Side-chain substitutions in a nanobody directed at a peroxiredoxin

The binder covers a largely helical surface on a glutathione-dependent peroxiredoxin from Rhodospirillales. Most of it belongs to a helix near the C-terminus, where acidic and nonpolar side chains lie side by side; flanking loops and part of a second helix supply the rest.

Target sequence: MRGRGDKVPEVTFRLRCDGQWLEKSSAELFQGRTVVVFAVPGAFSSACSGRHLPGYVALARNIKRMGIDEIFCIAVNDAFVMNAWARDQGVEDEVTLLPDGNGDFTRAMGMLVDKSRLGFGQRSWRYSMVVRDGVIARIFVEDRDGGEDPFAVSDAITLLDHLDEEAAVAAAG

The binder is a nanobody (VHH) of 114 residues, with the starting sequence: QVQLVESGGGLVQAEGSLRLSCLVSGDTSNWYFMGWYRQAPGKQREFVARILSDMRIRYADSVRGRFTISKDNSKKTLYLQMGSLQPEDTAVYYCRLLVFHGYWGQGTQVTVSS

Modelled complex:
Amino acid sequence: MRGRGDKVPEVTFRLRCDGQWLEKSSAELFQGRTVVVFAVPGAFSSACSGRHLPGYVALARNIKRMGIDEIFCIAVNDAFVMNAWARDQGVEDEVTLLPDGNGDFTRAMGMLVDKSRLGFGQRSWRYSMVVRDGVIARIFVEDRDGGEDPFAVSDAITLLDHLDEEAAVAAAG
Amino acid sequence: QVQLVESGGGLVQAEGSLRLSCLVSGDTSNWYFMGWYRQAPGKQREFVARILSDMRIRYADSVRGRFTISKDNSKKTLYLQMGSLQPEDTAVYYCRLLVFHGYWGQGTQVTVSS
Repeated sequence: MRGRGDKVPEVTFRLRCDGQWLEKSSAELFQGRTVVVFAVPGAFSSACSGRHLPGYVALARNIKRMGIDEIFCIAVNDAFVMNAWARDQGVEDEVTLLPDGNGDFTRAMGMLVDKSRLGFGQRSWRYSMVVRDGVIARIFVEDRDGGEDPFAVSDAITLLDHLDEEAAVAAAG
Repeated sequence: QVQLVESGGGLVQAEGSLRLSCLVSGDTSNWYFMGWYRQAPGKQREFVARILSDMRIRYADSVRGRFTISKDNSKKTLYLQMGSLQPEDTAVYYCRLLVFHGYWGQGTQVTVSS
């Protein structure tokens, strides 16, 4: 699947903003920018709502101080669900929720998984990544052998730890 | 205000051991990680070891199995137990702490003679 050194998939996301549909291409989201992406199995689910999204919201300022322009949360959910989830979680500008309701980005990343056993249908595997000018600089994928929904390496603290290590090494000279 | 003071560096023979200490003062109640970096002359500063706030521990490959990081909350001290030291471990060792801001100590010199 896609990993370090690969380009992110070229897709179009359909967002719902202020009662209007808005399309955002991968180029608009990723070109010329350094961004963090984290992907969750779905809006409103317990680990996503209780740990993953809150962690990135809490650390958003620290992460952005490290040279990150934006933090994106991707889920295989439509824009209405993602907007309701943002309101439920009290997210403002810390994290931008990107609805991948058709799974185009997730499938092209190689992260689409069958969650039918839980009644969820097709969803994203849990991962995080740093993307520089559309190229994956680092990716943290949860262990496929770690059970139904492992959550050990894609959290915000692990991501910030990686960014801090890069900065500490680069500053030394 | 957070301050970090390293101690315990010095001259040691190859295969020897040394224990570094980092005394942490100030408000660290919301810390994210604590760790050690090192910088040898003419080289980039490199990661050595780190404890994350959820108690996960990470080591650089070059020190795994030889160094042990730990902390003593009652003494507000971070430790690096260094064993099986080699001349390549010669460097200034820095304590690092991240709360909202990142903090560095002034460093402690470790010199490993052959």

All structures and changes in binding described here come from computation, not from laboratory measurement. Numbering is sequential along each chain and follows no antibody scheme. Every substitution is in the binder, and each variant is made from, and compared with, the best design so far, called the parent.

1. R56H replaces a CDR2 arginine that forms a salt bridge with target D155 and hydrogen bonds to T158 and the backbone of A152. After R56H, the predicted affinity for the target is much lower. The variant has no reliable placement, and the starting design remains the parent. Histidine, shorter and mostly uncharged, probably cannot serve all three partners.

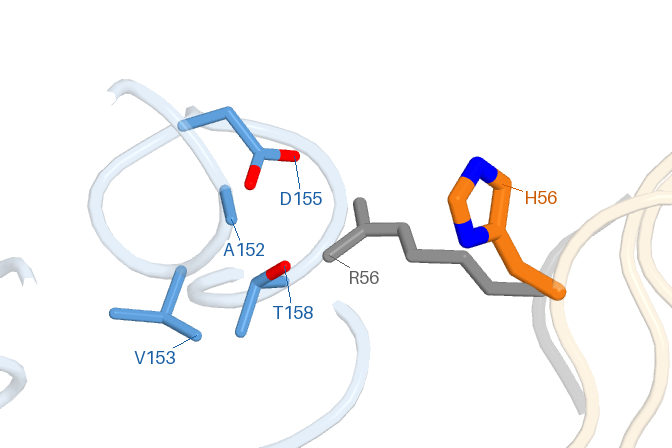
R56H beside target A152, D155 and T158, overlaid on the parent's pose, with the old side chain gray, the new one orange and target residues blue. In every panel, a dashed line is a polar contact in that particular model; the text goes by what most predictions agree on, which may be fewer bonds.

2. F100S removes a CDR3 ring that rests against target R61 and R65, at a position whose backbone hydrogen bonds to N62 and R65. Following F100S, the binder is expected to bind far more weakly. Its pose is uncertain, and the variant is dropped. Serine may give up the packing while offering nothing in return, which need not mean that a ring is essential.

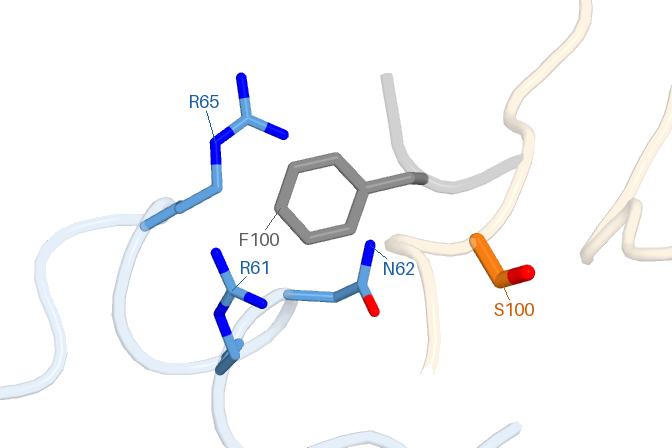
F100S with target R61, N62 and R65, overlaid on the parent's pose.

3. R50N alters a CDR2 arginine that forms salt bridges with target D161 and D164, and also lies against D161 and hydrogen bonds to its backbone. If tested, R50N should come out far behind the parent, which is retained. No dependable complex is modelled. A short, neutral amide is presumably a poor partner for two neighbouring carboxylates.

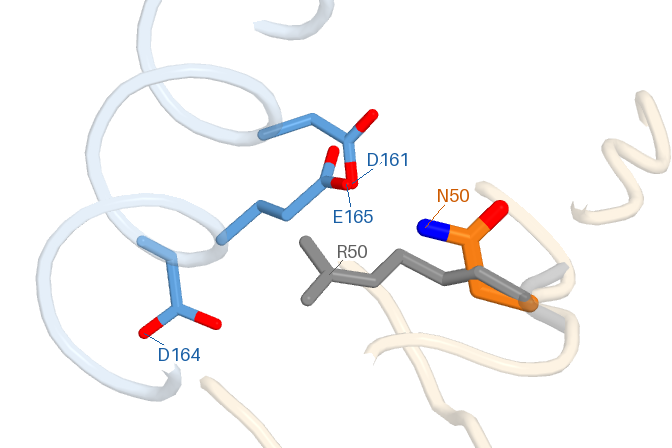
R50N with target D161, D164 and E165, overlaid on the parent's pose.

4. F33H, L52T, R58K and L98F span all three CDRs. Binder F33 lies on target L160, D161 and D164, L52 on I157 and D161, and L98 on L160, while R58 pairs with D161 and E165. In this binder, the combination sharply reduces predicted binding and is discarded. The pose is unresolved. Disturbed packing along the helix is a plausible cause, but no one substitution can be blamed.

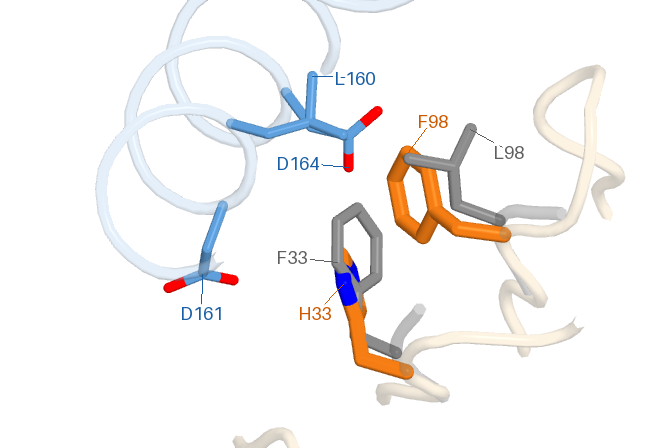
F33H and L98F with target L160, D161 and D164, overlaid on the parent's pose.

5. N30D, F33I, V99S and H101G change CDR1 and CDR3. Binder N30 has no consistent contact, F33 covers target L160, D161 and D164, V99 grazes N62, and H101 hydrogen bonds to R65. Set against the parent, this variant is a weaker binder in prediction, and it is not kept. Its placement is uncertain. The branched isoleucine may fit the helix poorly, or glycine may loosen CDR3.

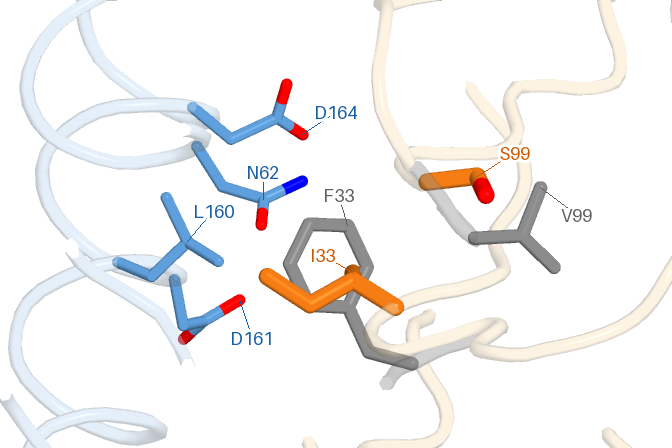
F33I and V99S with target N62, L160, D161 and D164.

6. S53I enlarges a CDR2 residue that only brushes target I157. After S53I, the computed affinity is higher, and this variant becomes the parent. The isoleucine now packs against I157; elsewhere, binder R96 gains contact with target A168 and R50 loses its packing on D161. The improvement probably comes from covering a nonpolar side chain that serine left exposed.

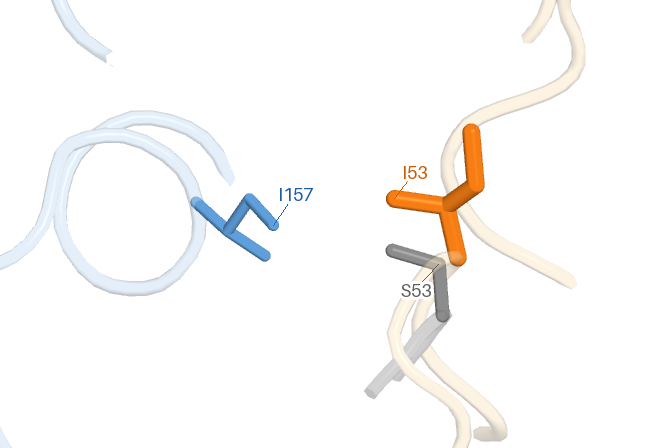
S53I next to target I157.

7. R58N removes the CDR2 charge that pairs with target D161 and E165. Following R58N, the binder is predicted to bind much more weakly, so the S53I parent stands. No trustworthy pose emerges. As at position 50, asparagine appears to lack the charge and reach needed to engage two acidic residues.

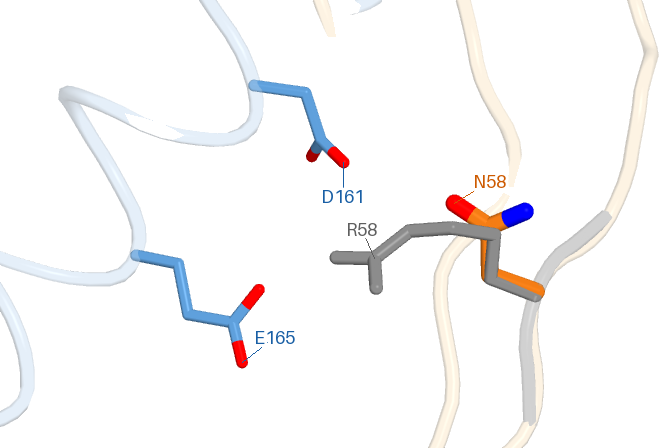
R58N with target D161 and E165, overlaid on the parent's pose.

8. R96K exchanges one basic residue for another in CDR3, where the arginine forms a salt bridge with target D164 and touches A168. If tested, R96K should fall well behind the parent, and it is set aside. The complex is poorly defined. Since charge is conserved, the result suggests a need for arginine's longer reach or its flat guanidinium group, which can donate paired hydrogen bonds to a carboxylate.

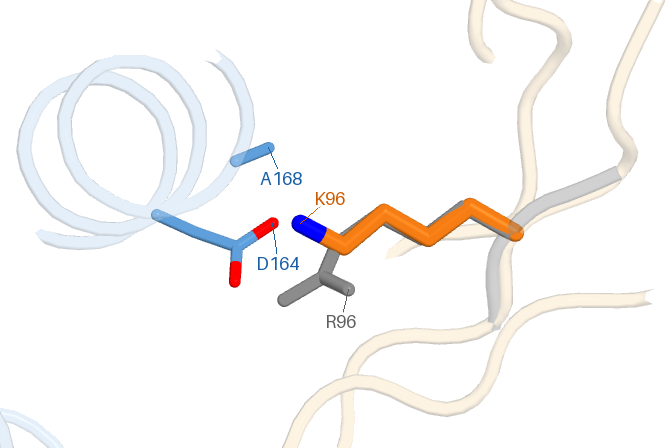
R96K with target D164 and A168, overlaid on the parent's pose.

9. F33Y adds a hydroxyl to the ring lying on target L160, D161 and D164, and R56H again replaces the arginine that engages A152, D155 and T158. In this binder, the pair greatly reduces modelled binding and is not adopted. No pose is reliable. R56H was already damaging alone, so little can be inferred about the tyrosine.

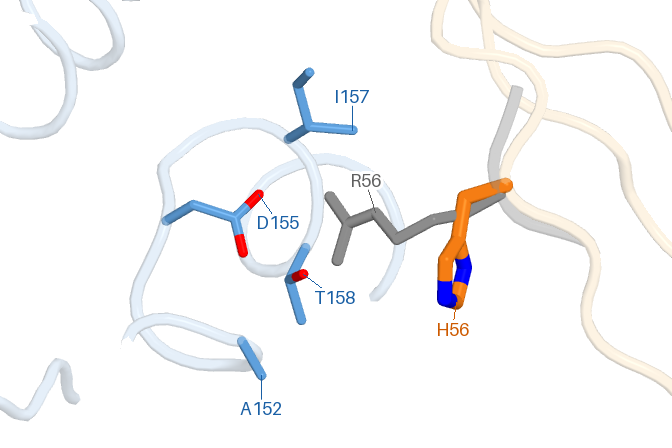
R56H with target A152, D155, I157 and T158, overlaid on the parent's pose.

10. Y32P, F33Y, R56K and R96N are made together. Binder Y32 contacts target L59 and hydrogen bonds to N62, F33 covers L160, D161 and D164, and R56 and R96 form salt bridges with D155 and D164 respectively. Set against the parent, the variant is expected to be a far weaker binder, and it is abandoned. Its position on the target is unclear. Losing two arginines could suffice, though proline may also distort CDR1.

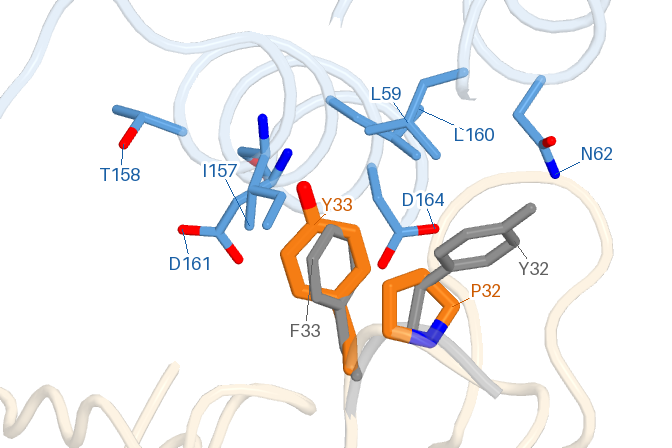
F33Y and Y32P with target L59, N62, L160, D161 and D164, overlaid on the parent's pose.

11. Y32D alone replaces the CDR1 tyrosine that rests on target L59 and N62 and hydrogen bonds to the latter. After Y32D, the predicted affinity is much lower, and the parent is unchanged. The variant finds no settled pose. A small, charged side chain is probably ill suited to covering a leucine, especially so near an acidic helix.

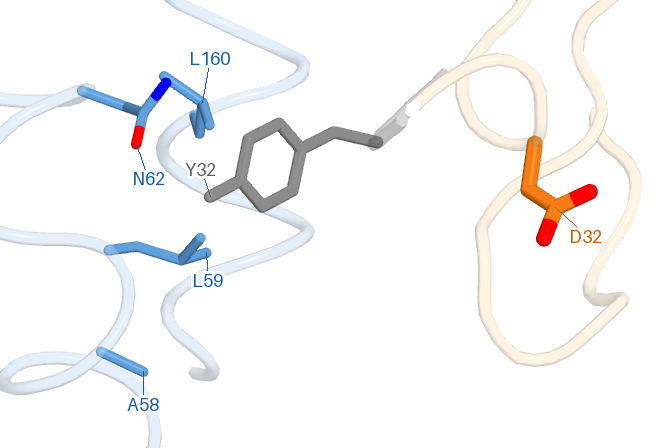
Y32D with target L59, N62 and L160, overlaid on the parent's pose.

12. F33M puts a flexible chain in place of the ring on target L160, D161 and D164. Following F33M, the binder is computed to bind more strongly, and the substitution joins S53I in the parent. The methionine itself only skims D161 and D164. Binder R50 regains packing on target D161 and F100 adds packing on N62, while Y32 loses its hydrogen bond to N62 and D54 its contact with I157. The contacts do not clearly explain the gain; a pliable side chain may let its neighbours settle.

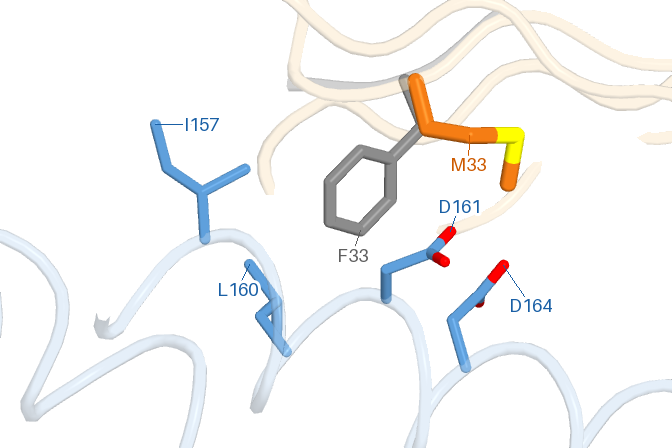
F33M with target I157, L160, D161 and D164.

13. Y32F removes the hydroxyl from a ring now lying on target L59, N62 and L160, and L52G removes the side chain resting on I157 and D161. If tested, this pair should rank far below the parent, and neither is kept. No convincing pose is found. A gap over I157 seems the likelier cause, but the substitutions are not separated.

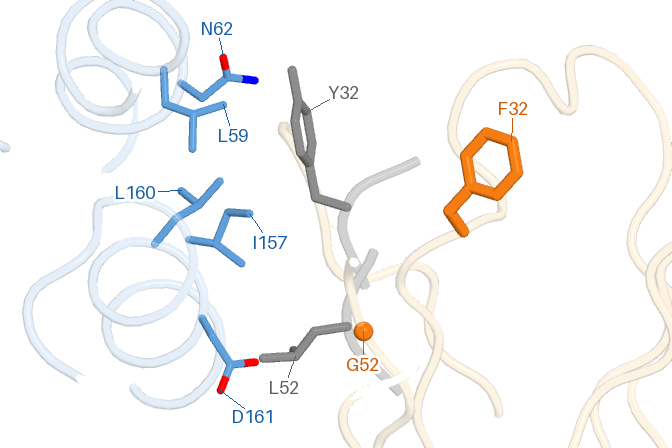
Y32F and L52G with target L59, N62, I157, L160 and D161, overlaid on the parent's pose.

14. S29P changes a CDR1 residue with no lasting contact, and F100D replaces the ring against target R61, N62 and R65. In this binder, the pair boosts predicted binding, and both enter the parent. P29 makes no steady contact, while D100 keeps the backbone hydrogen bond to R65 without the ring's packing. Binder I53 gains target L59 as Y32 leaves it, D54 returns to I157, R50 shifts its packing from D161 to D164, and H101 loses its hydrogen bond to R65. Unlike serine, aspartate may be favoured by the nearby target arginines, although no salt bridge is seen. Proline may instead help by stiffening CDR1.

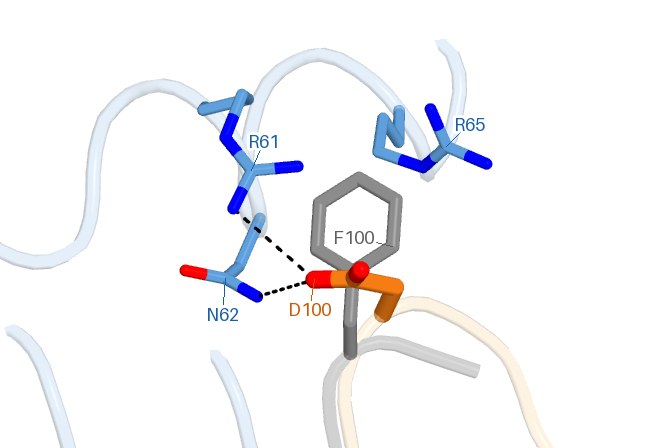
F100D with target R61, N62 and R65.

15. M33K, R50H, R56F and R58T put a charge where methionine now rests on target L160 and D161, and remove the three CDR2 arginines that pair with D155, D161, D164 and E165. Set against the parent, this variant is modelled as a much weaker binder and is dropped. It has no well-defined pose. Each arginine has proved sensitive alone, and the added lysine apparently cannot compensate.

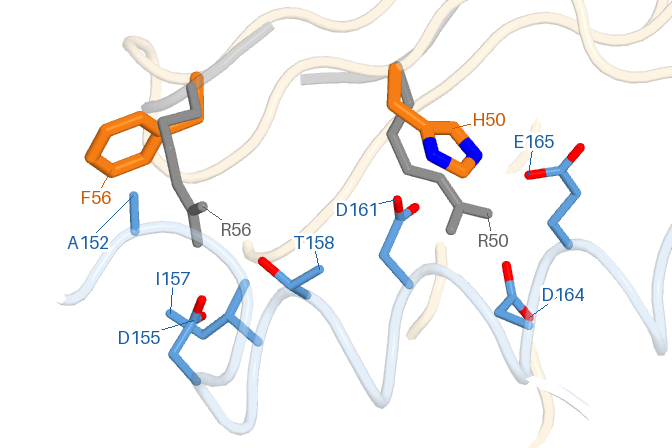
R56F and R50H with target A152, D155, T158, D161, D164 and E165, overlaid on the parent's pose.

16. W31I shrinks a CDR1 tryptophan that, in the present parent, lies against target L59 and N62. After W31I, the expected affinity is far lower, so tryptophan stays. A pose is still obtained, but I31 makes no consistent contact. Binder Y32 moves onto target L59, I53 leaves it, and R50 shifts its packing back from D164 to D161. Hydrophobicity alone seems insufficient here; the indole's size probably lets it reach the second helix.

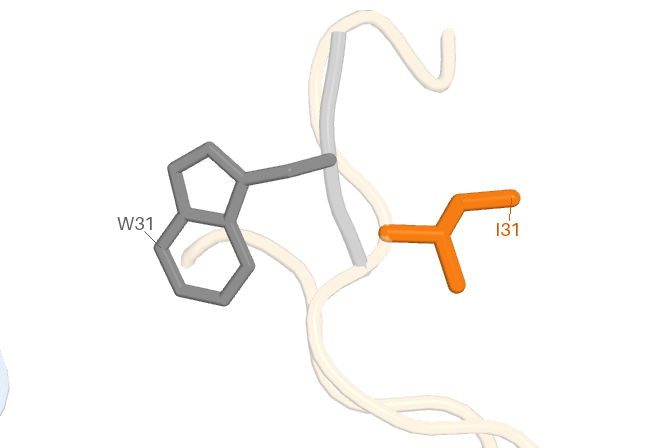
W31I, with the parent overlaid on the variant's pose and no target residue near enough to be drawn.

17. R58G, R96I, L98F and D100G affect CDR2 and CDR3. Binder R58 pairs with target D161 and E165, R96 pairs with D164 and touches A168, L98 lies on L160 and D164, and the D100 backbone hydrogen bonds to R65. Following these substitutions, the binder is predicted to bind far more weakly, and the parent is retained. The pose is indeterminate. Removing two sensitive arginines could account for this, leaving the other changes unjudged.

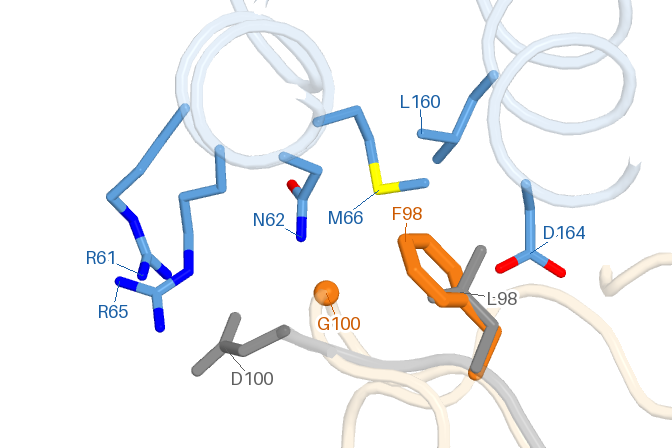
L98F and D100G with target R61, N62, R65, L160 and D164, overlaid on the parent's pose.

18. T28I and N30D change CDR1 residues without stable contacts. They accompany V99T, whose backbone hydrogen bonds to target N62 in the parent, and H101L, where histidine just grazes R65. If tested, this variant should come out ahead of the parent, and all four are carried forward. I28, D30 and L101 have no regular contact, and T99 touches N62 only lightly. These contacts do not explain the gain, which may reflect loop conformation and cannot be assigned to one substitution.

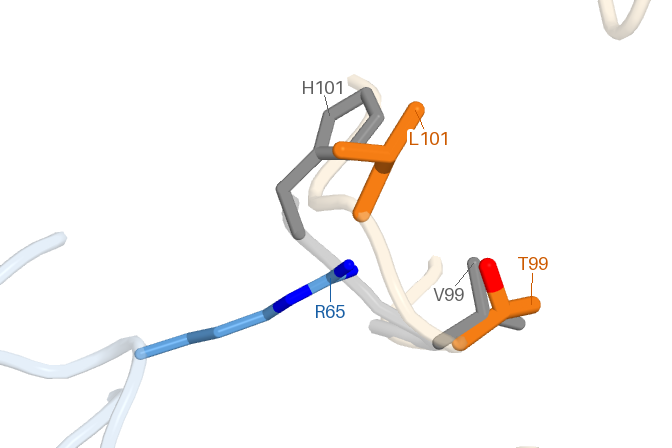
V99T and H101L near target R65.

This variant is the best design overall. It carries T28I, S29P, N30D, F33M, S53I, V99T, F100D and H101L, and is predicted to bind far better than the starting design, through a confidently modelled interface.

Final sequence: QVQLVESGGGLVQAEGSLRLSCLVSGDIPDWYMMGWYRQAPGKQREFVARILIDMRIRYADSVRGRFTISKDNSKKTLYLQMGSLQPEDTAVYYCRLLTDLGYWGQGTQVTVSS

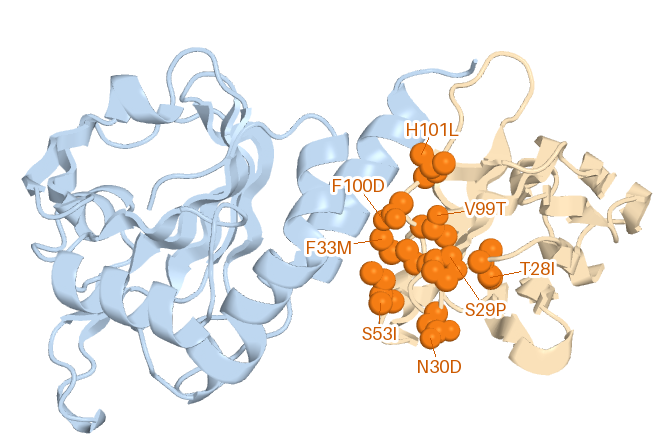
The whole final complex, with the target pale blue, the binder pale orange and side chains that differ from the start as orange spheres.

The predictions favour, above all, arginines facing the target's acidic residues: binder R56 at D155, R50 at D161 and D164, R58 at D161 and E165, and R96 at D164. Every variant replacing one of them fares much worse, even with lysine at position 96.

The adjoining nonpolar surface favours well-fitted hydrophobic side chains: binder W31 over target L59 and L160, I53 against L59 and I157, and methionine in preference to phenylalanine at position 33, beside L160 and D161. Binder L52 and L98 add to this packing but are changed only in combinations. Framework Y37, R45, F47 and W104 meet the target between E165 and A171 and are untested.

At the edge, binder position 100 accepts aspartate, which is introduced alongside S29P and hydrogen bonds to target N62 in the final model. Positions 28 to 30, 99 and 101 also tolerate change. Besides losing an arginine, the substitutions to avoid on these predictions are isoleucine at 31, aspartate at 32 and serine at 100, each of which removes an aromatic contact with the second helix without an evident replacement.